Designing a minibinder for a Mucilaginibacter membrane protein

The target is a putative membrane protein from Mucilaginibacter, or possibly one domain of it. Its site is a mostly helical surface with an adjoining loop, where methionines and valines lie among polar and charged residues.

Target sequence: MKNKIFFIPLIAVGLLQACSSSEADKGADSTEVLADNGPVAEQSNVSSPAAADTAFANKAAISGMAEVALGKMAAAKGVSAEVKNFGNMMVKDHSMANEELMGIAKNKNITLPTGLDAEHQAKSDSLSKLSGKAFDEGYIKVMKEGHNKTLAIMNQEANGGQDAELKAFAAKTAPVVKHHLDELQSMK

Starting binder, 65 residues long: MNFDDEYFQELLKRAEKKYPKYVKKAIKESDAPPPYAILMMAMKYASKEDYKELSKEFREELKEI

The two are predicted to dock like this:
């Protein structure tokens, strides 16, 4: 990392800053919400997302972005074919899930985070410093831990959520995450 | 092979041509982000109607991976 510009903007800082700036700089949207023209149906025909469903959507969005970012890193830096191929699968499967979640959130007026939280950023930073076999081993460990947590989050929403679309998304995504875990378990 | 160079860069060029407003906003709100991040933010900014088209192209490109 000789040039701070090339490494910092690639993954986390730009996404976090853009998300914050975009929401803050659009203060006109808060004025439009003040008009309250849409919420008239909030009690009868259109249910607001429950806090638990919104919390799920935020956690799923962060997890999915992390899996894509780390998958891209593995495809580039991994040395074994298994790790590189798994990285590509992470980008493909989680990008598709991320887009589906964004579509649901857009229809429900849920604002999703567009950057990593501190925990996932720290994992990304740690992996970025590794190379060779050490990178492959660290990546597999991080992916196993992350996918176990994500599977639990998906099952919790599928079984206990209130929003039908988010529950269906979680129920659909859980077996995809389980398949990823099975692939990871077959690796050394 | 760089994943961003093959799949998301080409899709980003097409999205910029068809939806320059969303892509321009995504670039302005970011500090040199990768093509994937620009595309995700552009989809976030898109109207519900434009999102359907942009999302369809995004999903089709993912099948090539």
């Amino acid at each position: 990392m000789k040039n701070k510009i090339f490494f910092i903007p690639l993954i986390a800082v730009g996404l976090l800053q853009a998300c914050s700036s975009s929401e803050a700089d659009k203060g006109a949207d808060s004025t439009e919400v003040l008009a309250d023209n849409g919420p008239v149906a909030e009690q009868s025909n259109v249910s607001s997302p429950a806090a638990a469903d919104t919390a799920f959507a935020n956690k799923a969005a962060i997890s999915g972005m992390a899996e894509v970012a780390l998958g891209k890193m593995a495809a580039a830096k991994g040395v074994s074919a298994e790790v590189k191929n798994f990285g590509n699968m992470m980008v493909k499967d989680h990008s598709m899930a991320n887009e589906e979640l964004m579509g649901i959130a857009k229809n429900k007026n849920i604002t999703l985070p567009t950057g990593l939280d501190a925990e996932h950023q720290a994992k990304s930073d740690s992996l970025s410093k590794l190379s060779g076999k050490a990178f492959d081993e660290g990546y597999i460990k991080v992916m196993k831990e992350g996918h176990n947590k994500t599977l639990a989050i998906m099952n919790q929403e599928a079984n206990g959520g209130q929003d039908a679309e988010l529950k269906a998304f979680a129920a659909k995504t859980a077996p995809v995450v389980k398949h990823h875990l099975d692939e990871l378990q077959s690796m050394k | 092979m760089n994943f961003d160079d093959e799949y998301f860069q080409e899709l980003l060029k097409r999205a910029e041509k068809k939806y320059p407003k969303y892509v321009k906003k995504a670039i302005k709100e970011s500090d040199a982000p990768p093509p994937y991040a620009i595309l995700m933010m552009a989809m976030k900014y898109a109207s519900k109607e434009d999102y359907k088209e942009l999302s369809k192209e995004f999903r089709e490109e993912l099948k090539e991976i």

Every structure and binding outcome here comes from computational prediction, not measurement. At each step, a script mutates the incumbent, the best binder so far, and the mutations are kept only if the variant ranks higher.

Step 1 changes tyrosine 51 to phenylalanine and leucine 62 to isoleucine in helix 4, and terminal isoleucine 65 to alanine. Tyr51 hydrogen-bonds to target Glu99 and Gly103, Leu62 touches target Ser95 and Met96, and Ile65 meets target Lys92. Does this tighten or loosen the modelled complex?

Result: It loosens, and the starting design stays. No reliable pose emerges, so contacts cannot explain the loss.

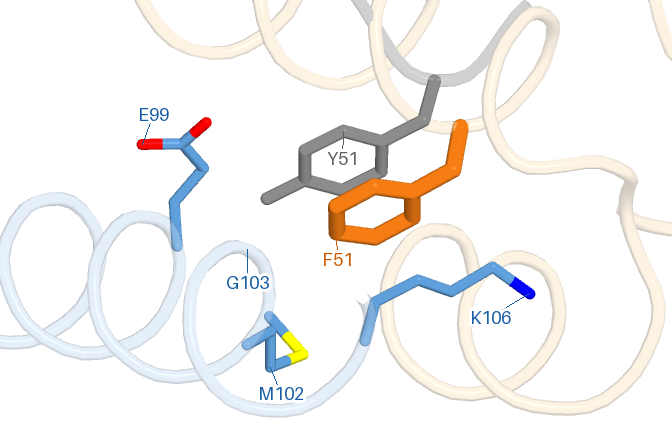
Tyrosine 51 to phenylalanine near target Glu99, Met102, Gly103 and Lys106, with the old side chain gray, the new one orange and the target's residues blue. Dashes in these pictures mark polar contacts in a single prediction; some don't hold up in repeat predictions, and the text doesn't count them.

Step 2 changes serine 30 to lysine in helix 2, and alanine 37 to glutamate and methionine 41 to glutamine in helix 3. None of the old residues steadily touches the target. Is the binder predicted to attach better?

Result: Yes, and it becomes the incumbent. The pose shifts, Gln41 hydrogen-bonds to target Thr114, and Glu37 grazes target Met65, Thr114 and Gly115, while Lys30 finds no steady partner. The new amide may anchor the target's loop, though its effect is not isolated.

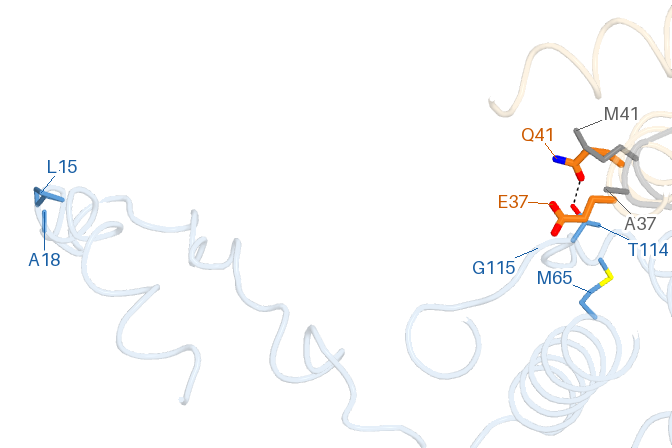
Alanine 37 to glutamate and methionine 41 to glutamine, with target Met65, Thr114 and Gly115.

Step 3 changes phenylalanine 3 to leucine and proline 34 to leucine, both in loops, and tyrosine 51 to phenylalanine. Phe3 contacts target Asn88, Val91 and Lys92, Pro34 brushes target Lys72, and Tyr51 bonds as before. Would you expect a looser hold?

Result: Yes, the predicted hold loosens, and the incumbent stays. Leu3 loses steady contact, while Phe51 keeps its packing but has no hydroxyl to bond with. Either loss could contribute.

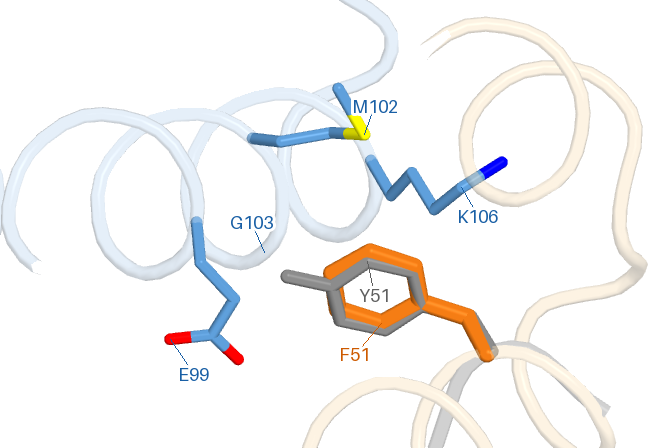
Tyrosine 51 to phenylalanine, with target Glu99, Met102, Gly103 and Lys106.

Step 4 changes asparagine 2 to leucine in the opening loop, phenylalanine 8 to isoleucine in helix 1, and phenylalanine 58 to tryptophan in helix 4. Asn2 grazes target Asn88, Phe8 rests against target Lys72 and Val91, and Phe58 against target Ser95 and Glu99. Would this variant outcompete the incumbent?

Result: No, it is predicted to lose badly and is dropped. Its pose is too uncertain to read, but reshaping two aromatic contacts may spoil the fit.

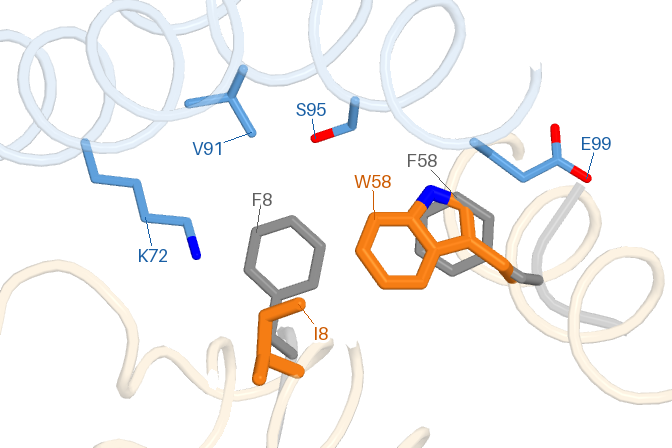
Phenylalanine 58 to tryptophan and phenylalanine 8 to isoleucine, with target Lys72, Val91, Ser95 and Glu99.

Step 5 changes asparagine 2 to lysine, phenylalanine 8 to leucine and tyrosine 36 to valine. Asn2 and Phe8 sit as before, while Tyr36, in helix 3, covers target Met65, Val68 and Ser95 and hydrogen-bonds to target Asn98. Does this affect binding at all?

Result: Yes, it greatly weakens predicted binding, so the incumbent stands. The variant has no dependable pose, and removing two interface rings is only a possible cause.

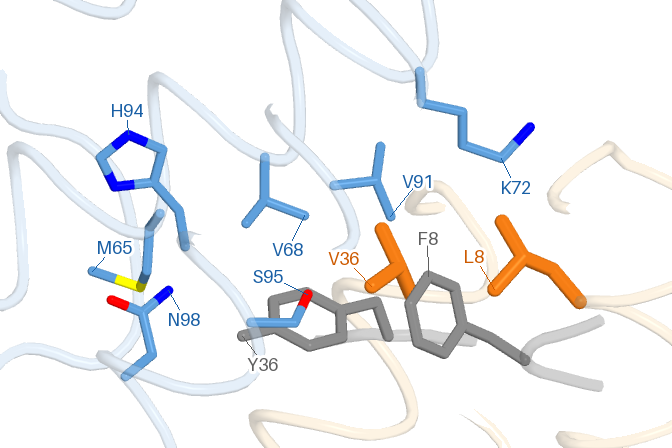
Tyrosine 36 to valine and phenylalanine 8 to leucine, with target Met65, Val68, Val91 and Asn98.

Step 6 changes only leucine 62 to isoleucine, where Leu62 touches target Met96. How does the variant compare with the incumbent?

Result: It is predicted to bind better and takes over. Ile62 still touches target Met96, while binder Met1 and Phe3 lose contacts with target Asn88. These contacts do not explain the gain.

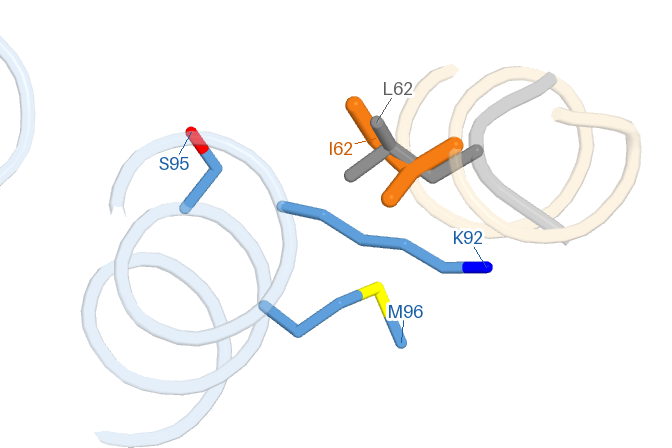
Leucine 62 to isoleucine near target Lys92, Ser95 and Met96, with the old binder laid onto the new pose.

Step 7 changes tyrosine 36 to isoleucine, methionine 40 to phenylalanine and arginine 59 to asparagine. Tyr36 bonds to target Asn98, and its helix 3 neighbour Met40 lies against target Met65, Asn98, Met102 and Thr114. Arg59, in helix 4, forms a salt bridge with target Glu99. Does the modelled complex tighten or loosen?

Result: It loosens sharply, and the variant is discarded. No trustworthy pose remains, though the new side chains can supply neither the hydroxyl nor the positive charge.

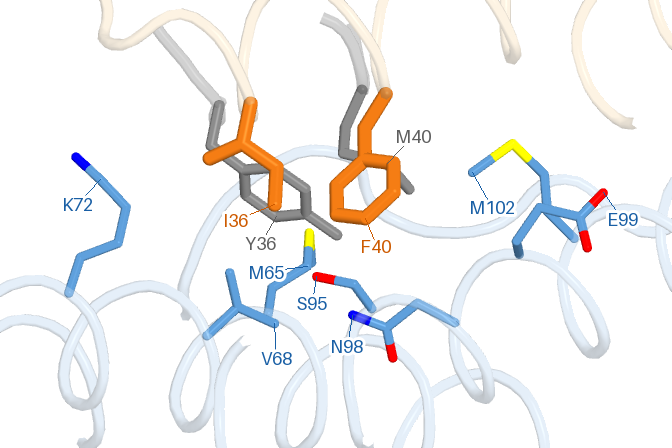
Methionine 40 to phenylalanine and tyrosine 36 to isoleucine, with target Met65, Val68, Asn98 and Met102.

Step 8 changes phenylalanine 3 to methionine, tyrosine 36 to leucine and phenylalanine 58 to valine. Phe3 touches target Val91, and the other two rings both meet target Ser95. Is the binder predicted to attach better?

Result: No, far less well, and the incumbent remains. In a shifted pose, Met3 meets target Asn88, Leu36 only skims target Val91 and Ser95, and Val58 has no steady contact. The smaller side chains probably cannot cover the surface the rings did.

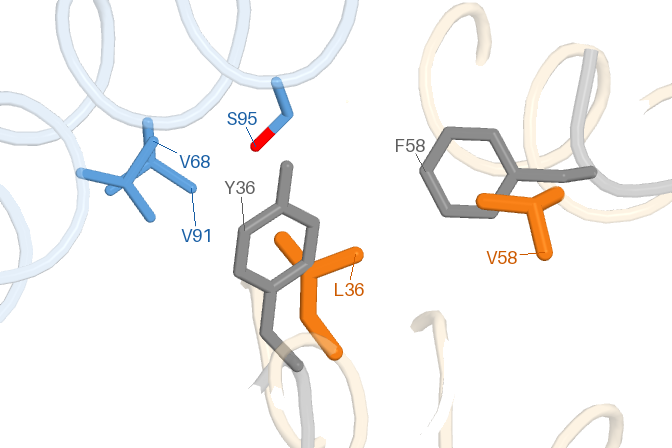
Tyrosine 36 to leucine and phenylalanine 58 to valine near target Val68, Val91 and Ser95, with the old binder laid onto the new pose.

Step 9 changes phenylalanine 58 to tryptophan alone, at the contact with target Ser95 and Glu99. Would you expect a looser hold?

Result: Yes, the predicted hold is far looser, and the mutation is rejected. Trp58 touches the same residues, so the contacts give no explanation. The position may need a ring of just phenylalanine's size.

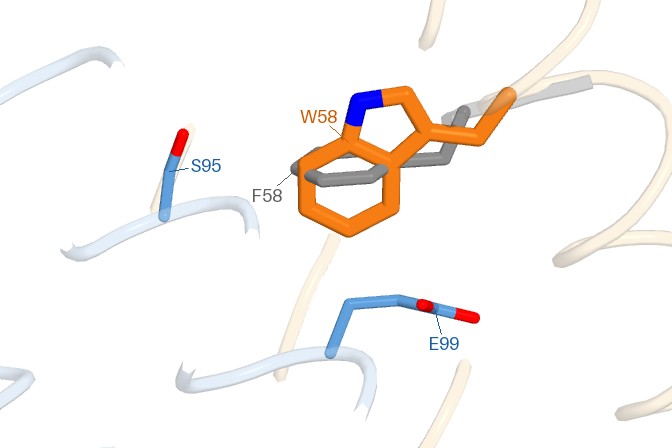
Phenylalanine 58 to tryptophan, with target Ser95 and Glu99.

Step 10 changes phenylalanine 3 to tyrosine, tyrosine 45 to leucine and tyrosine 51 to phenylalanine. Phe3 touches target Val91, Tyr45 in helix 3 has no steady contact, and Tyr51 bonds to target Glu99 and Gly103. Would this variant outcompete the incumbent?

Result: Yes, it is predicted to, and all three mutations carry forward. The pose shifts, Tyr3 reaches target Lys72, Met73, Ala76 and Lys77, and binder Asp4 forms a salt bridge with target Lys72. Leu45 grazes target Lys106, and Phe51 stays against target Met102, Gly103 and Lys106. Tyr51's hydroxyl appears dispensable here, perhaps offset by the new contacts.

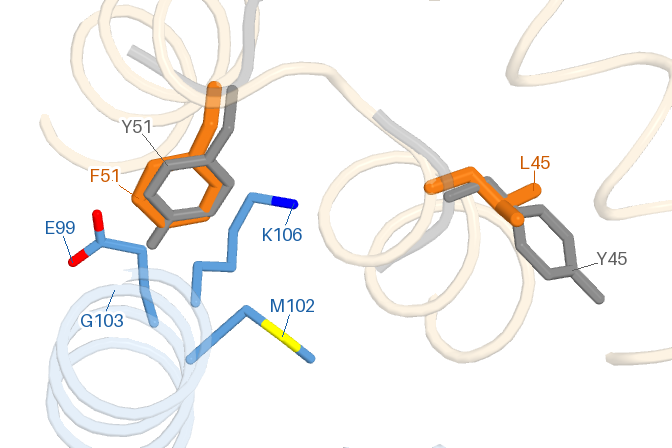
Tyrosine 51 to phenylalanine and tyrosine 45 to leucine, with target Glu99, Met102, Gly103 and Lys106.

Step 11 changes proline 33 to alanine in a loop, lysine 44 to glutamine in helix 3, and lysine 63 to glutamate in helix 4. Pro33 has no steady contact, Lys44 engages target Met102, Lys106, Leu112 and Thr114, and Lys63 brushes target Lys92. Does this affect binding at all?

Result: Yes, it strengthens predicted binding, giving a new incumbent. Gln44 keeps the hydrogen bonds to target Lys106 and Leu112 and settles against target Thr111 and Leu112. Glu63 meets target Met96, Ala33 stays clear, and a shift in pose brings Tyr3 to target Asn88, Val91 and Lys92. Shedding positive charge near the target's lysines may help.

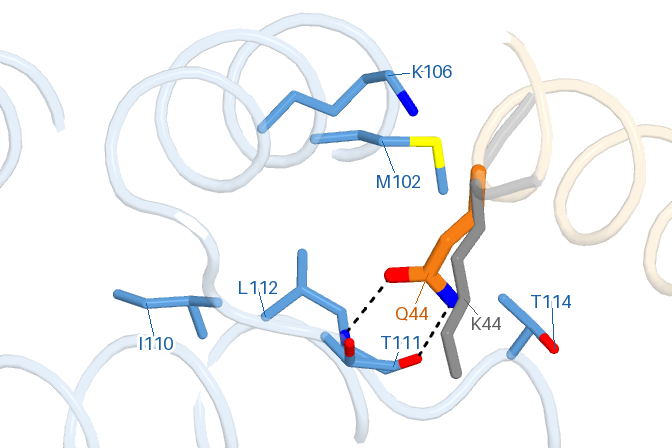
Lysine 44 to glutamine, with target Met102, Lys106, Thr111 and Leu112.

Step 12 changes tyrosine 36 to phenylalanine, arginine 59 to glutamine and glutamate 63 to proline. The old residues' target partners include Asn98, Glu99 and Met96, respectively. How does the variant compare with the incumbent?

Result: It is predicted to bind worse and is dropped. Phe36 keeps its packing without the hydrogen bond, Gln59 loses the salt bridge, and Pro63 loses contact. The missing polar links may matter, and proline may also disturb the helix.

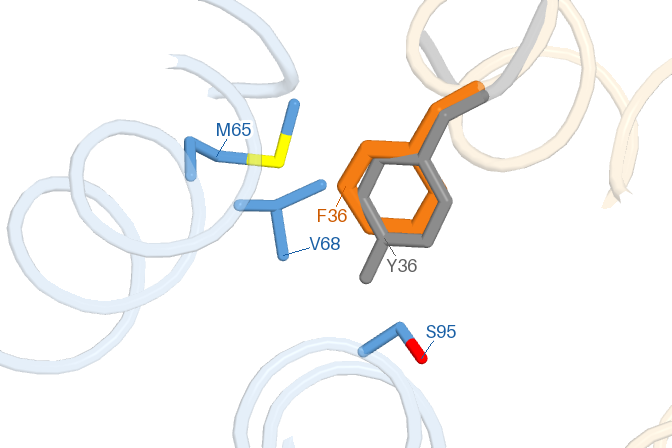
Tyrosine 36 to phenylalanine near target Met65, Val68 and Ser95, with the old binder laid onto the new pose.

Step 13 changes lysine 30 to glutamate, tyrosine 36 to phenylalanine and arginine 59 to lysine. Lys30 by now hydrogen-bonds to target Thr114, while Tyr36 and Arg59 hold target Asn98 and Glu99. Does the modelled complex tighten or loosen?

Result: It loosens, and the incumbent stays. Glu30 merely brushes target Thr114, Phe36 again lacks the hydrogen bond, and Lys59 touches target Glu99 without a salt bridge. Positive charge alone seems insufficient for that bridge, though any of these losses could be responsible.

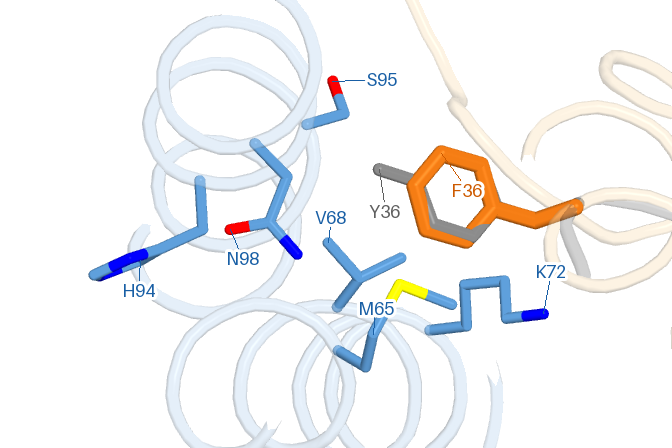
Tyrosine 36 to phenylalanine, with target Met65, Val68, Ser95 and Asn98.

Step 14 changes glutamine 41 to lysine, alanine 46 to serine and arginine 59 to alanine. Gln41 bonds to target Thr114, the loop backbone at Ala46 to target Lys106, and Arg59 pairs with target Glu99. Is the binder predicted to attach better?

Result: No, far less well, so nothing is kept. The pose shifts and Ser46 retains the backbone bond, but Lys41 only grazes target Thr114 and Ala59 loses contact. Removing two polar anchors is the likely cost.

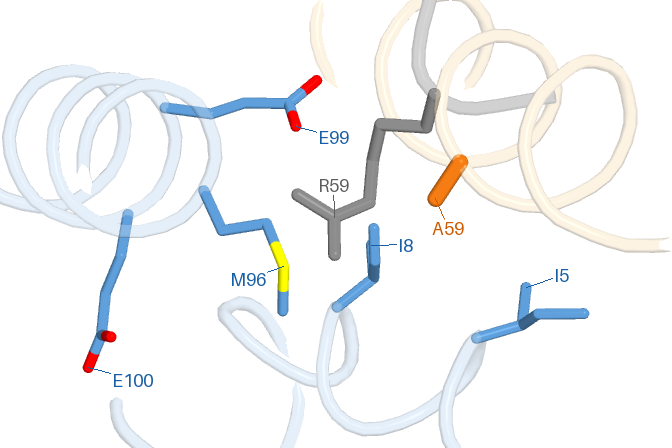
Arginine 59 to alanine, with target Met96, Glu99 and Glu100.

Step 15 changes tyrosine 36 to valine alone, where Tyr36 contacts target Met65, Val68, Ser95 and Asn98. Would you expect a looser hold?

Result: Yes, the predicted hold loosens, and tyrosine stays. Val36 reaches only target Val68. Valine cannot make the side-chain hydrogen bond and is probably too short to span this patch.

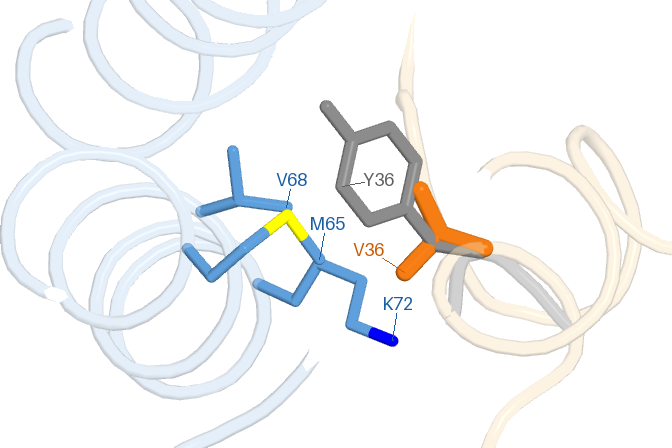
Tyrosine 36 to valine near target Met65, Val68 and Lys72, with the old binder laid onto the new pose.

The best design is the step 11 variant, which also carries the mutations from steps 2, 6 and 10. It ranks far above the start, with a confidently predicted interface.

Final sequence: MNYDDEYFQELLKRAEKKYPKYVKKAIKEKDAAPPYEILMQAMQLASKEDFKELSKEFREEIEEI

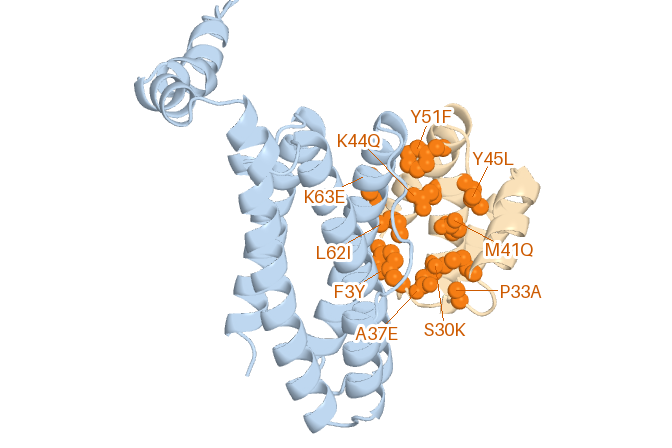
The whole final complex, with the target pale blue, the binder pale orange and side chains that differ from the start as orange spheres.

The predictions favor a binder that lays aromatic rings along the target's helical surface and secures them with polar contacts. The clearest cases, each tested alone, are Tyr36, which spans target Met65, Val68 and Ser95 and bonds to target Asn98, and Phe58, against target Ser95 and Glu99. Isoleucine also beats leucine at binder position 62, beside target Met96.

Evidence from combined mutations is less certain. It favors Arg59 opposite target Glu99, hydrogen-bonding Lys30, Gln41 and Gln44 along the target's loop, flexible Met40 against the target's methionines, and rings at binder positions 3 and 8. Position 51 accepts phenylalanine as well as tyrosine. The predictions argue against aliphatic residues at 36, a larger ring at 58, and combinations that give up the polar links to target Asn98, Glu99 and Thr114.